Mutating a minibinder against a dihydrofolate reductase family protein

The target is a dihydrofolate reductase family protein from Actinomycetes.

Target sequence: MSTNRFRYNTATTLDGYLADVHNSLDWLFVQTFDEAGPMSMNAFLADIGAIVMGSTTYRWLLEHEISADSPWPYTQPCFVFTHRDLEPVADTVHIVAGTPADLRERIVAAAGDRDIWVVGGGDLAAQFAAADMLDEVTVSIAPVTLGAGAPLFPRPFDLELTEIARNGDFACLRYRVVGPRKPADSAGETA

Starting binder: NQEELFEEFNKQYDKFKKKYKKVKKKAKKNKDDDDYEDLKYELKQLKGMLKMMRLMAALFFPN

Predicted structure:
């Protein structure tokens, strides 16, 4: 069994929302998060040997990250899952088609002895999870509750806490994914 | 309202990028200035937030 972990990195309010009921992310823009601090994106990327993302995520990065002064942000091999005819922006970017399982061997080989970052989007991350290719979730929790809104995690899972740290305004947590959570109604229910 | 979310998010992201570039240029010009350590701290915060916002963009996309 491979020692590489497929890892998802997220941020949320304390009560588990990405955006409020008005589709606002104002809660995020007032926080502090230190690149040099624990469980920062810089610290996370140091453990990552390969990256996977979907086409919308890839195109957003092209539109918002690439300029004369700002090249493609990732040095790791990057697999862009799409059936679209997209051009790789760098030699390390691989435009691929198929399922996560179809590409598993190639992704793991590219990662070497390091981990794989499943960037997103959410449907792609769910496909990786359904293929048993999501081993860890990192959550950076802002000191805000929204009460309602767009939820962070689309499917029920059991998790095991493996690490915690503070970074700026965020409580940062690392979880091992134990497996899918069975609905309570399916256990002991009589038809 | 998903279009409004992406528009406001992208506007804020571009605002942070512009501020990062301004502070970076200022720090580069003023390496011997008394303010240099404050500028370095600000750069770390802006870069941390930019990377967090980039991560958040991916969370909203289906792919």

All structures here are modeled, and every effect on binding is a prediction, not a measurement.

The first mutant is R54E/A58G, in the binder's second helix. Arg54 packs against target Leu61 and Pro73 and forms a salt bridge with Glu65, while Ala58 rests on target Val119. These mutations probably leave the binder holding much less tightly, according to the prediction, so the starting sequence remains the working design. Glu54 puts a negative charge beside target Glu65, and Gly58 only grazes the target. Repulsion in place of attraction is the likely cost, though glycine may also loosen the helix.

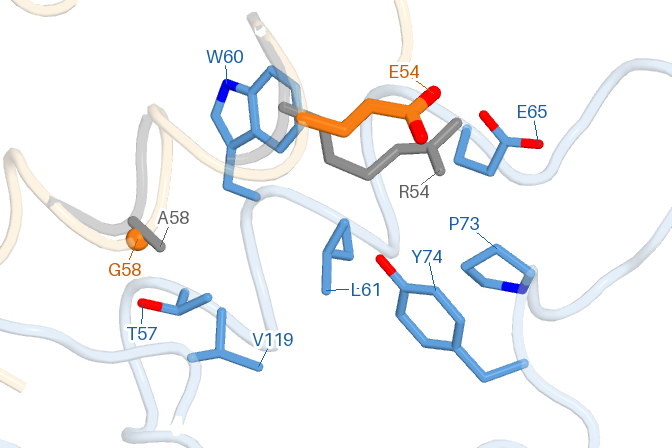
R54E/A58G near target Trp60, Glu65 and Val119, with old side chains gray, new ones orange and target residues blue. Each close-up shows one of several predicted models, with close polar atoms joined by dashes; the text goes by what most predictions agree on, which may be fewer bonds.

L55G/L59D replaces two leucines in the same helix. Leu55 lies against target Asn9, Thr10 and Met41, and Leu59 against target Tyr8, Thr10 and Leu18. Predicted binding improves, and this becomes the working design. Gly55 makes little contact, but Asp59 hydrogen bonds to target Tyr8 and Thr10. Their hydroxyl groups plausibly suit a carboxylate better than a leucine, and the glycine may relieve crowding.

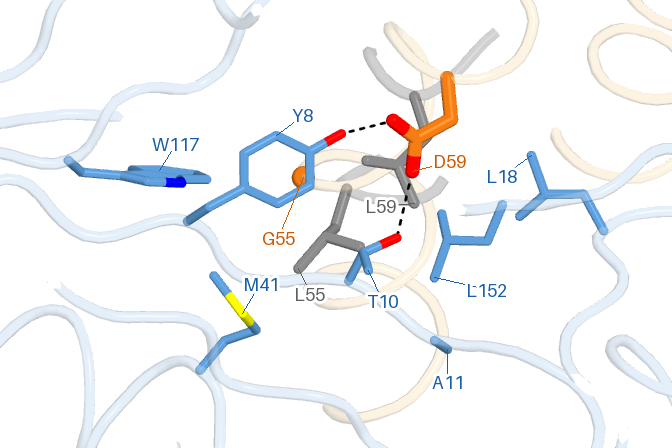
L55G/L59D with target Tyr8, Thr10, Leu18 and Met41.

In F9L/M52F, the outgoing Phe9 in the first helix touches target Leu25 and Trp60, and Met52 in the second touches target Ala11, Phe33 and Phe170. The modeled interface binds worse, and the mutant is dropped. Leu9 keeps the same partners and Phe52 adds target Leu28, so the contacts offer no simple explanation. A rigid ring may fit less comfortably than methionine, since binder Lys44, Gln45 and Met49 all lose contacts.

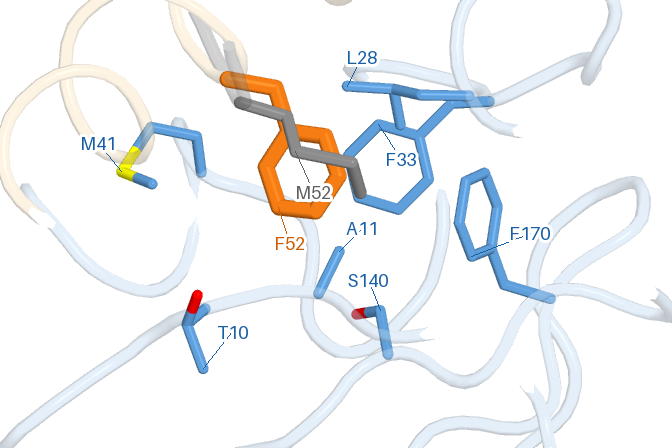
M52F among target Ala11, Leu28, Phe33 and Phe170.

Next comes Q45R/R54I. Gln45 hydrogen bonds to target Thr32 and the Phe33 backbone, and Arg54 bonds to target Tyr74 as well as pairing with Glu65. With these mutations in place, the binder is predicted to underperform the working design, which stays. Arg45 merely leans on target Thr32, and Ile54 on Glu65. The lost polar bonds probably matter, and the new salt bridge from binder Lys17 to target Glu65 apparently does not make up for them.

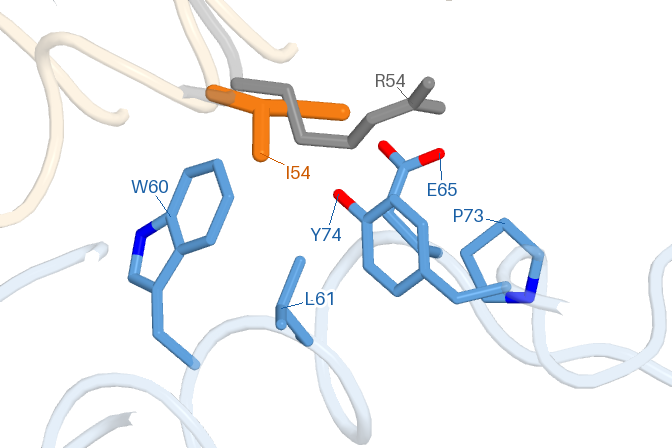
R54I with target Leu61, Glu65, Pro73 and Tyr74.

N10S/K51R changes a residue in each helix. Asn10 hydrogen bonds to target Trp60, while Lys51 pairs with target Glu35, touches Met41 and bonds to Asn42. The mutations strengthen predicted binding, and both enter the working design. Ser10 keeps the hydrogen bond, and Arg51 keeps the salt bridge while packing against target Met41, Asn42 and Leu45. Binder Asp14 and Lys17 also gain polar bonds to target His64 and Glu65, respectively, so the benefit could come from either helix.

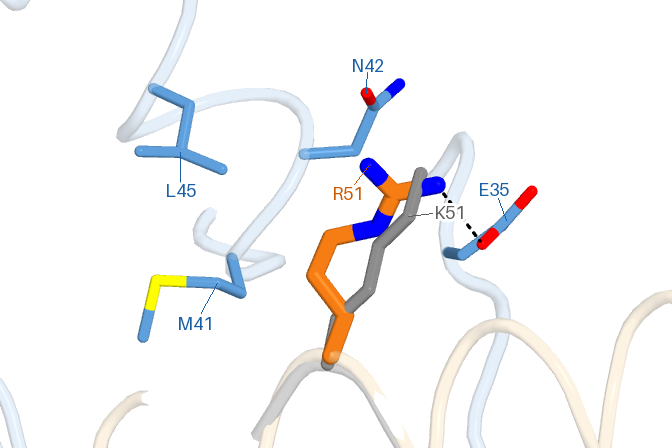
K51R beside target Glu35, Met41, Asn42 and Leu45.

G55V/D59W acts on Gly55, which grazes target Asn9, Met41, Trp117 and Val119, and on Asp59, bonded to target Tyr8 and Thr10. The model suggests a looser hold on the target, and neither mutation is kept. Val55 packs against target Asn9, Met41 and Trp117, and Trp59 against Leu18 and Leu152, but the aspartate's hydrogen bonds are gone. As with the original leucines, hydrophobic bulk seems a poor substitute for the glycine and aspartate pair.

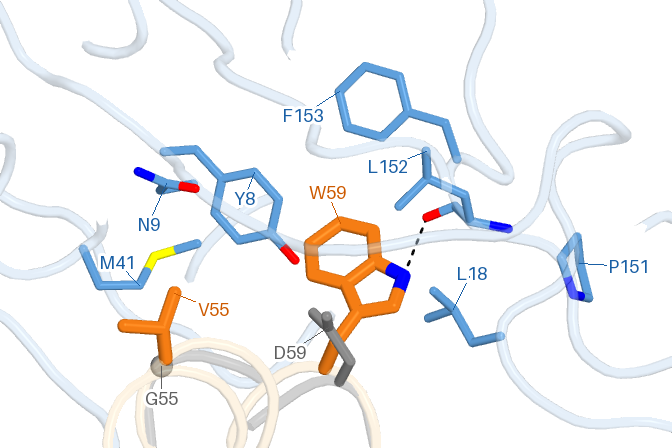
G55V/D59W with target Tyr8, Asn9, Leu18, Met41 and Leu152.

F6L/Q45N shortens Phe6, which rests on target Trp60, and Gln45, which bonds to the target's Phe33 backbone. Computed binding is essentially unchanged, as is the working design. Leu6 hardly reaches the tryptophan, suggesting that this contact is dispensable. Asn45 preserves the backbone hydrogen bond, so a shorter amide appears to serve.

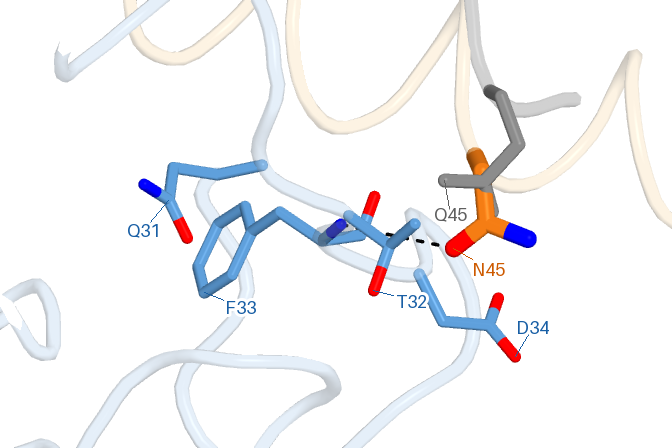
Q45N alongside target Thr32, Phe33 and Asp34.

Q12W/M56F introduces two aromatics. Gln12 lies on target Phe29, and Met56 on target Ala11, Trp27 and Leu28. This interface is predicted to bind about the same, and the mutant is not adopted. Trp12 stays on target Phe29, while Phe56 trades Trp27 and Leu28 for Asn9, Thr10 and Met41. Exchanging one packing surface for another may simply break even.

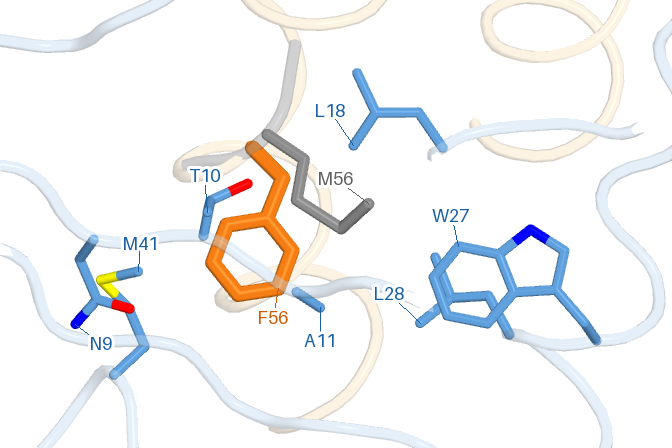
M56F among target Asn9, Ala11, Trp27, Leu28 and Met41.

G48E/A58S alters two small residues in the second helix. Gly48 scarcely meets target Phe33 and Glu35, and Ala58 packs against target Thr57, Val119 and Gly120. In the prediction this binder outperforms the working design and replaces it. Glu48 packs against target Phe33, Glu35 and Met41 and hydrogen bonds to the backbone of Met41 and Asn42, while Ser58 bonds to the target's Val119 backbone. Engaging these main-chain groups probably outweighs bringing Glu48 near the like charge of target Glu35, which binder Arg51 may help offset.

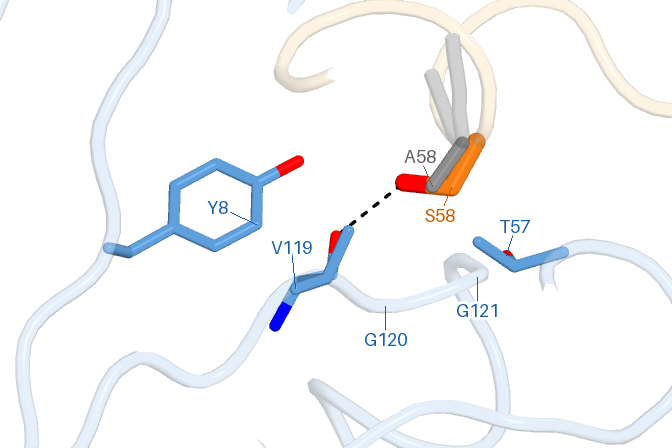
A58S next to target Thr57, Val119 and Gly120.

R51G/F61M removes the arginine that contacts target Glu35, Met41 and Asn42, and replaces Phe61, in the binder's tail, which sits on target Thr56, Thr57 and Trp60. The mutations leave predicted binding about where it was, and the working design stands. Met61 covers the same residues as the ring did, but Gly51 gives up nearly all contact. Either the salt bridge matters less than it appears to, or the methionine compensates.

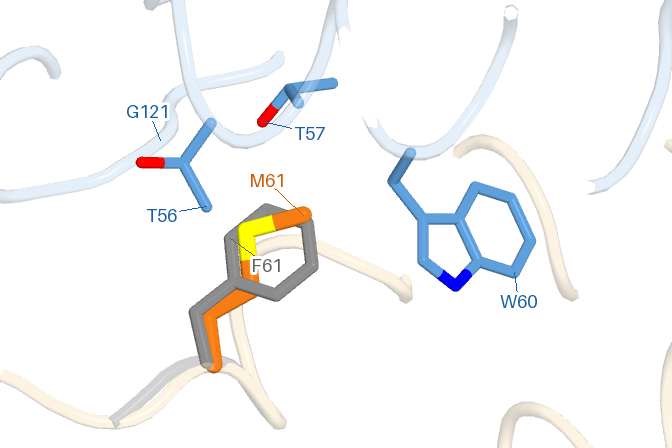
F61M against target Thr56, Thr57 and Trp60.

L5M/R51G pairs the same arginine removal with a change at Leu5, which touches target Ala19 and Asn23 from the first helix. The prediction points to a less tightly bound complex, so the mutant is set aside. Gly51 again makes almost no contact, and Met5 loses target Ala19. Since R51G was tolerated alongside F61M, suspicion falls on Met5, although neither mutation is tested alone.

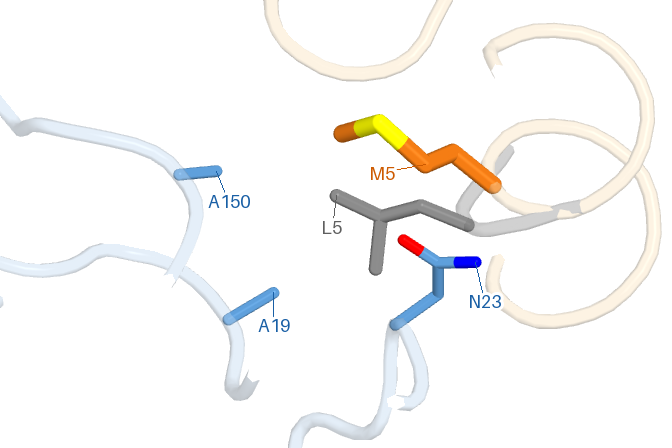
L5M near target Ala19, Asn23 and Ala150.

In E8D/M49L, the original Glu8 just brushes target Asn23, and Met49 packs against target Leu28, Phe29 and Phe33. Modeled binding shows no real change, and the working design is retained. Asp8 gains a hydrogen bond to target Asn23, while Leu49 holds on to Leu28 and Phe29 but loses Phe33. The gain and loss may cancel, or both may be minor.

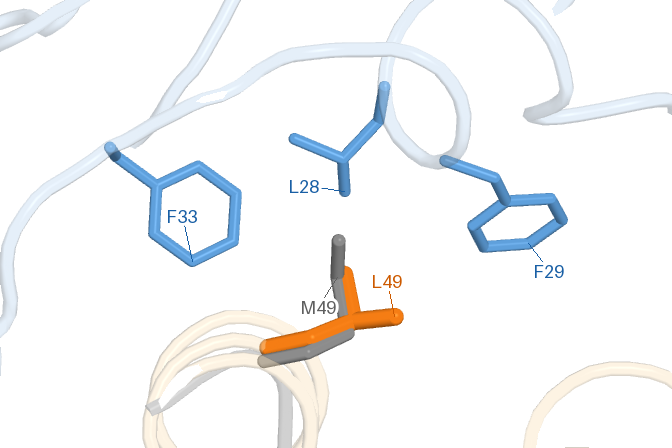
M49L with target Leu28, Phe29 and Phe33.

Q45V/E48L replaces two side chains that bond to the target's backbone, Gln45 at Phe33 and Glu48 at Met41 and Asn42. The resulting interface is expected to bind worse and is not carried forward. Val45 finds no lasting contact, and Leu48 packs along target Phe33, Asp34 and Glu35. Neither side chain can hydrogen bond, which probably costs more than is saved by removing the charge near target Glu35.

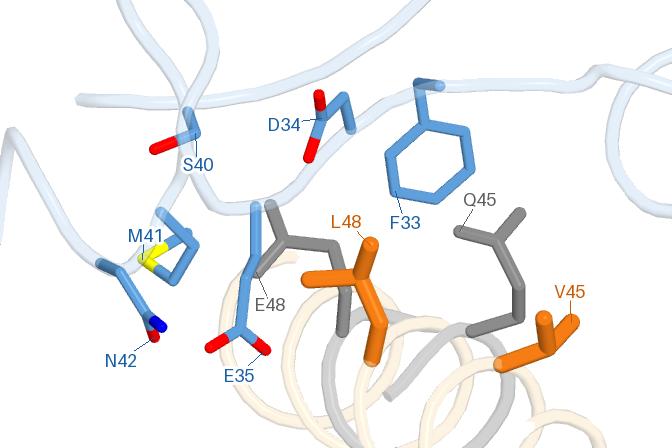
Q45V/E48L with target Phe33, Glu35, Met41 and Asn42.

Y13W/N63H changes Tyr13, which lies on target Trp60 and His64 and hydrogen bonds to Glu65, and the terminal Asn63, barely in reach of target Asp123. With both in place, the binder is predicted to fall behind the working design, and they are discarded. His63 remains peripheral. Trp13 keeps the packing but swaps the bond to target Glu65 for one to the His64 backbone, and binder Arg54 loses its packing on Glu65. A disturbed arrangement around that glutamate is the likelier cause.

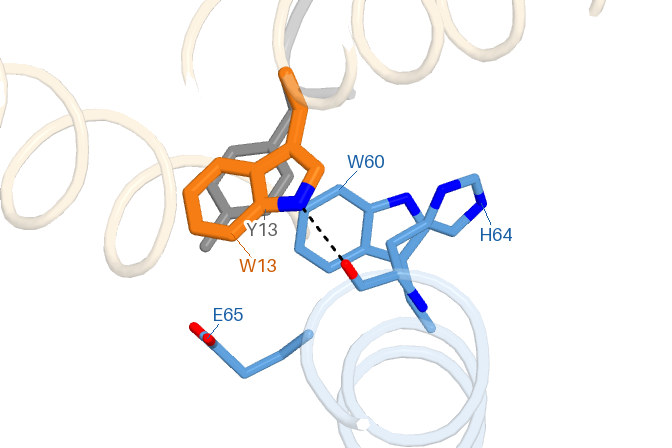
Y13W beside target Trp60, His64 and Glu65.

E48S/F60L trims Glu48, with its bonds to the backbone of target Met41 and Asn42, and Phe60, which packs against target Leu18 and Leu25. The mutations weaken predicted binding and are not kept. Ser48 touches only target Glu35, and Leu60 only target Leu18. Serine is polar but presumably too short to reach the backbone, and the lost packing on Leu25 may add to the penalty.

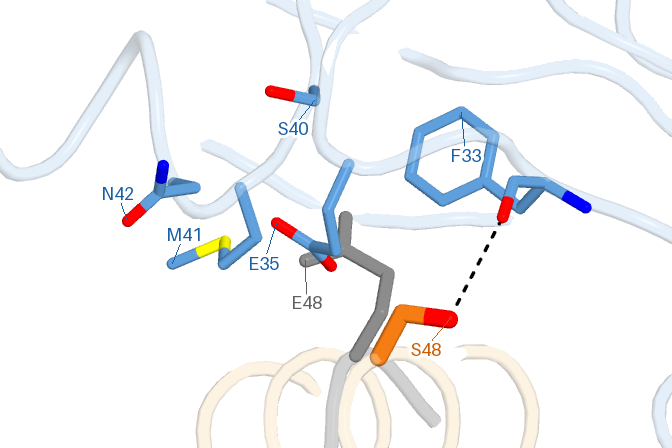
E48S near target Glu35, Met41 and Asn42.

L5Y/F16Y places two tyrosines in the first helix, where Leu5 touches target Ala19 and Asn23 and Phe16 rests on target Phe29. By the model, this binder probably holds less tightly, so the working design stays. Tyr5 keeps both partners and adds target Ala150, and Tyr16 remains on Phe29. The contacts do not explain the decline, though both mutants that replace Leu5 fare worse.

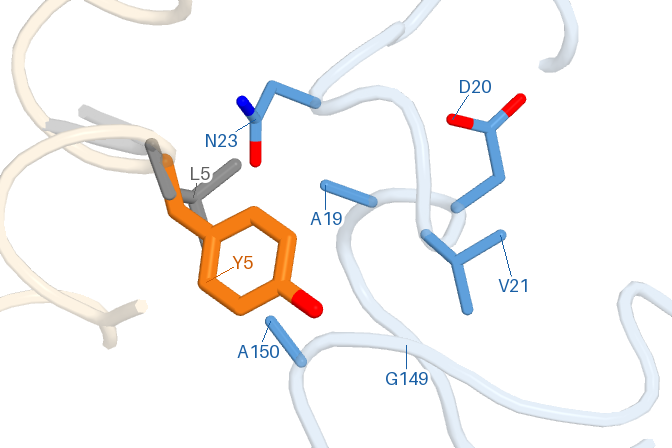
L5Y with target Ala19, Asn23 and Ala150.

N1D/K44A changes Asn1, which only skims target Asn23, and Lys44, which packs against target Glu35 without a salt bridge. Predicted binding is much the same, and neither mutation is adopted. Asp1 is just as marginal, and Ala44 still touches target Glu35, so the lysine's charge probably contributes little.

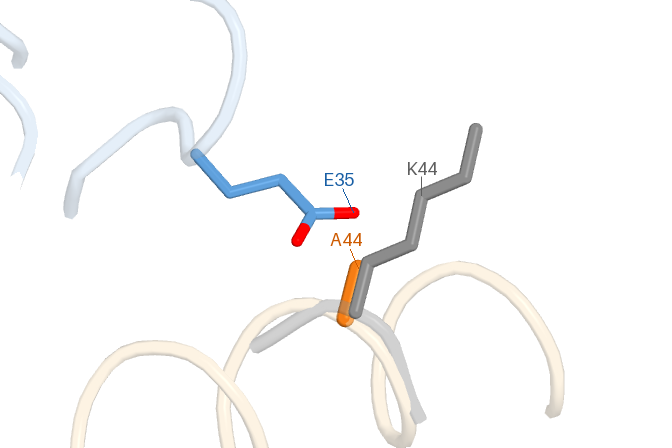
K44A next to target Glu35.

The best design carries N10S/G48E/K51R/L55G/A58S/L59D. It is predicted to bind far better than the starting binder, with a confidently modeled interface.

Final binder: NQEELFEEFSKQYDKFKKKYKKVKKKAKKNKDDDDYEDLKYELKQLKEMLRMMRGMASDFFPN

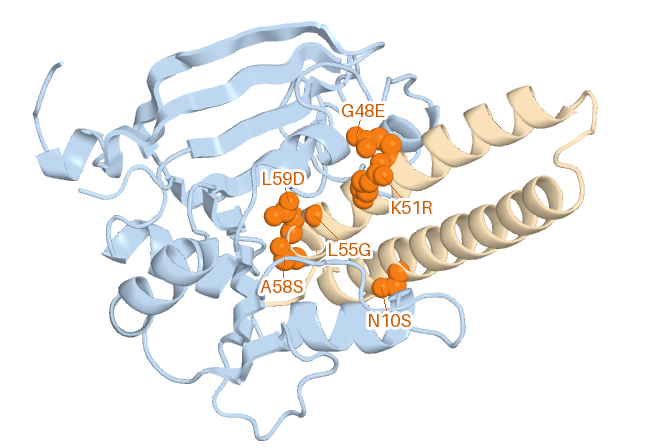
The final complex, with the target pale blue, the binder pale orange and side chains that differ from the start as orange spheres.

The predictions favor a binder that combines hydrophobic packing with well-placed polar groups, although paired mutations leave individual contributions uncertain. Along the second helix, they favor Asp59 for target Tyr8 and Thr10, accompanied by Gly55, and a small hydroxyl at position 58 for the target's Val119 backbone. Position 48 seems to need a long hydrogen-bond acceptor that reaches the backbone of target Met41 and Asn42, and position 45 an amide for the Phe33 backbone. Around target Glu65, the preferred binder residues are Arg54 and Tyr13, with Lys17 adding a salt bridge. Ser10 and Arg51 improve the prediction together, but the arginine is not always required.

The packing comes from binder Phe9 and Phe60 on target Leu25, binder Met49, Met53 and Met56 along the target's Trp27 to Phe29 stretch, binder Met52 on target Phe170, and binder Phe61 on target Trp60. Positions 49, 56 and 61 tolerate the other hydrophobic residues tried, while Leu5 is best left alone. The predictions argue against a negative charge facing target Glu65 from position 54, hydrophobic bulk at positions 55 and 59, and trading hydrogen bonds to the target's backbone for nonpolar contact.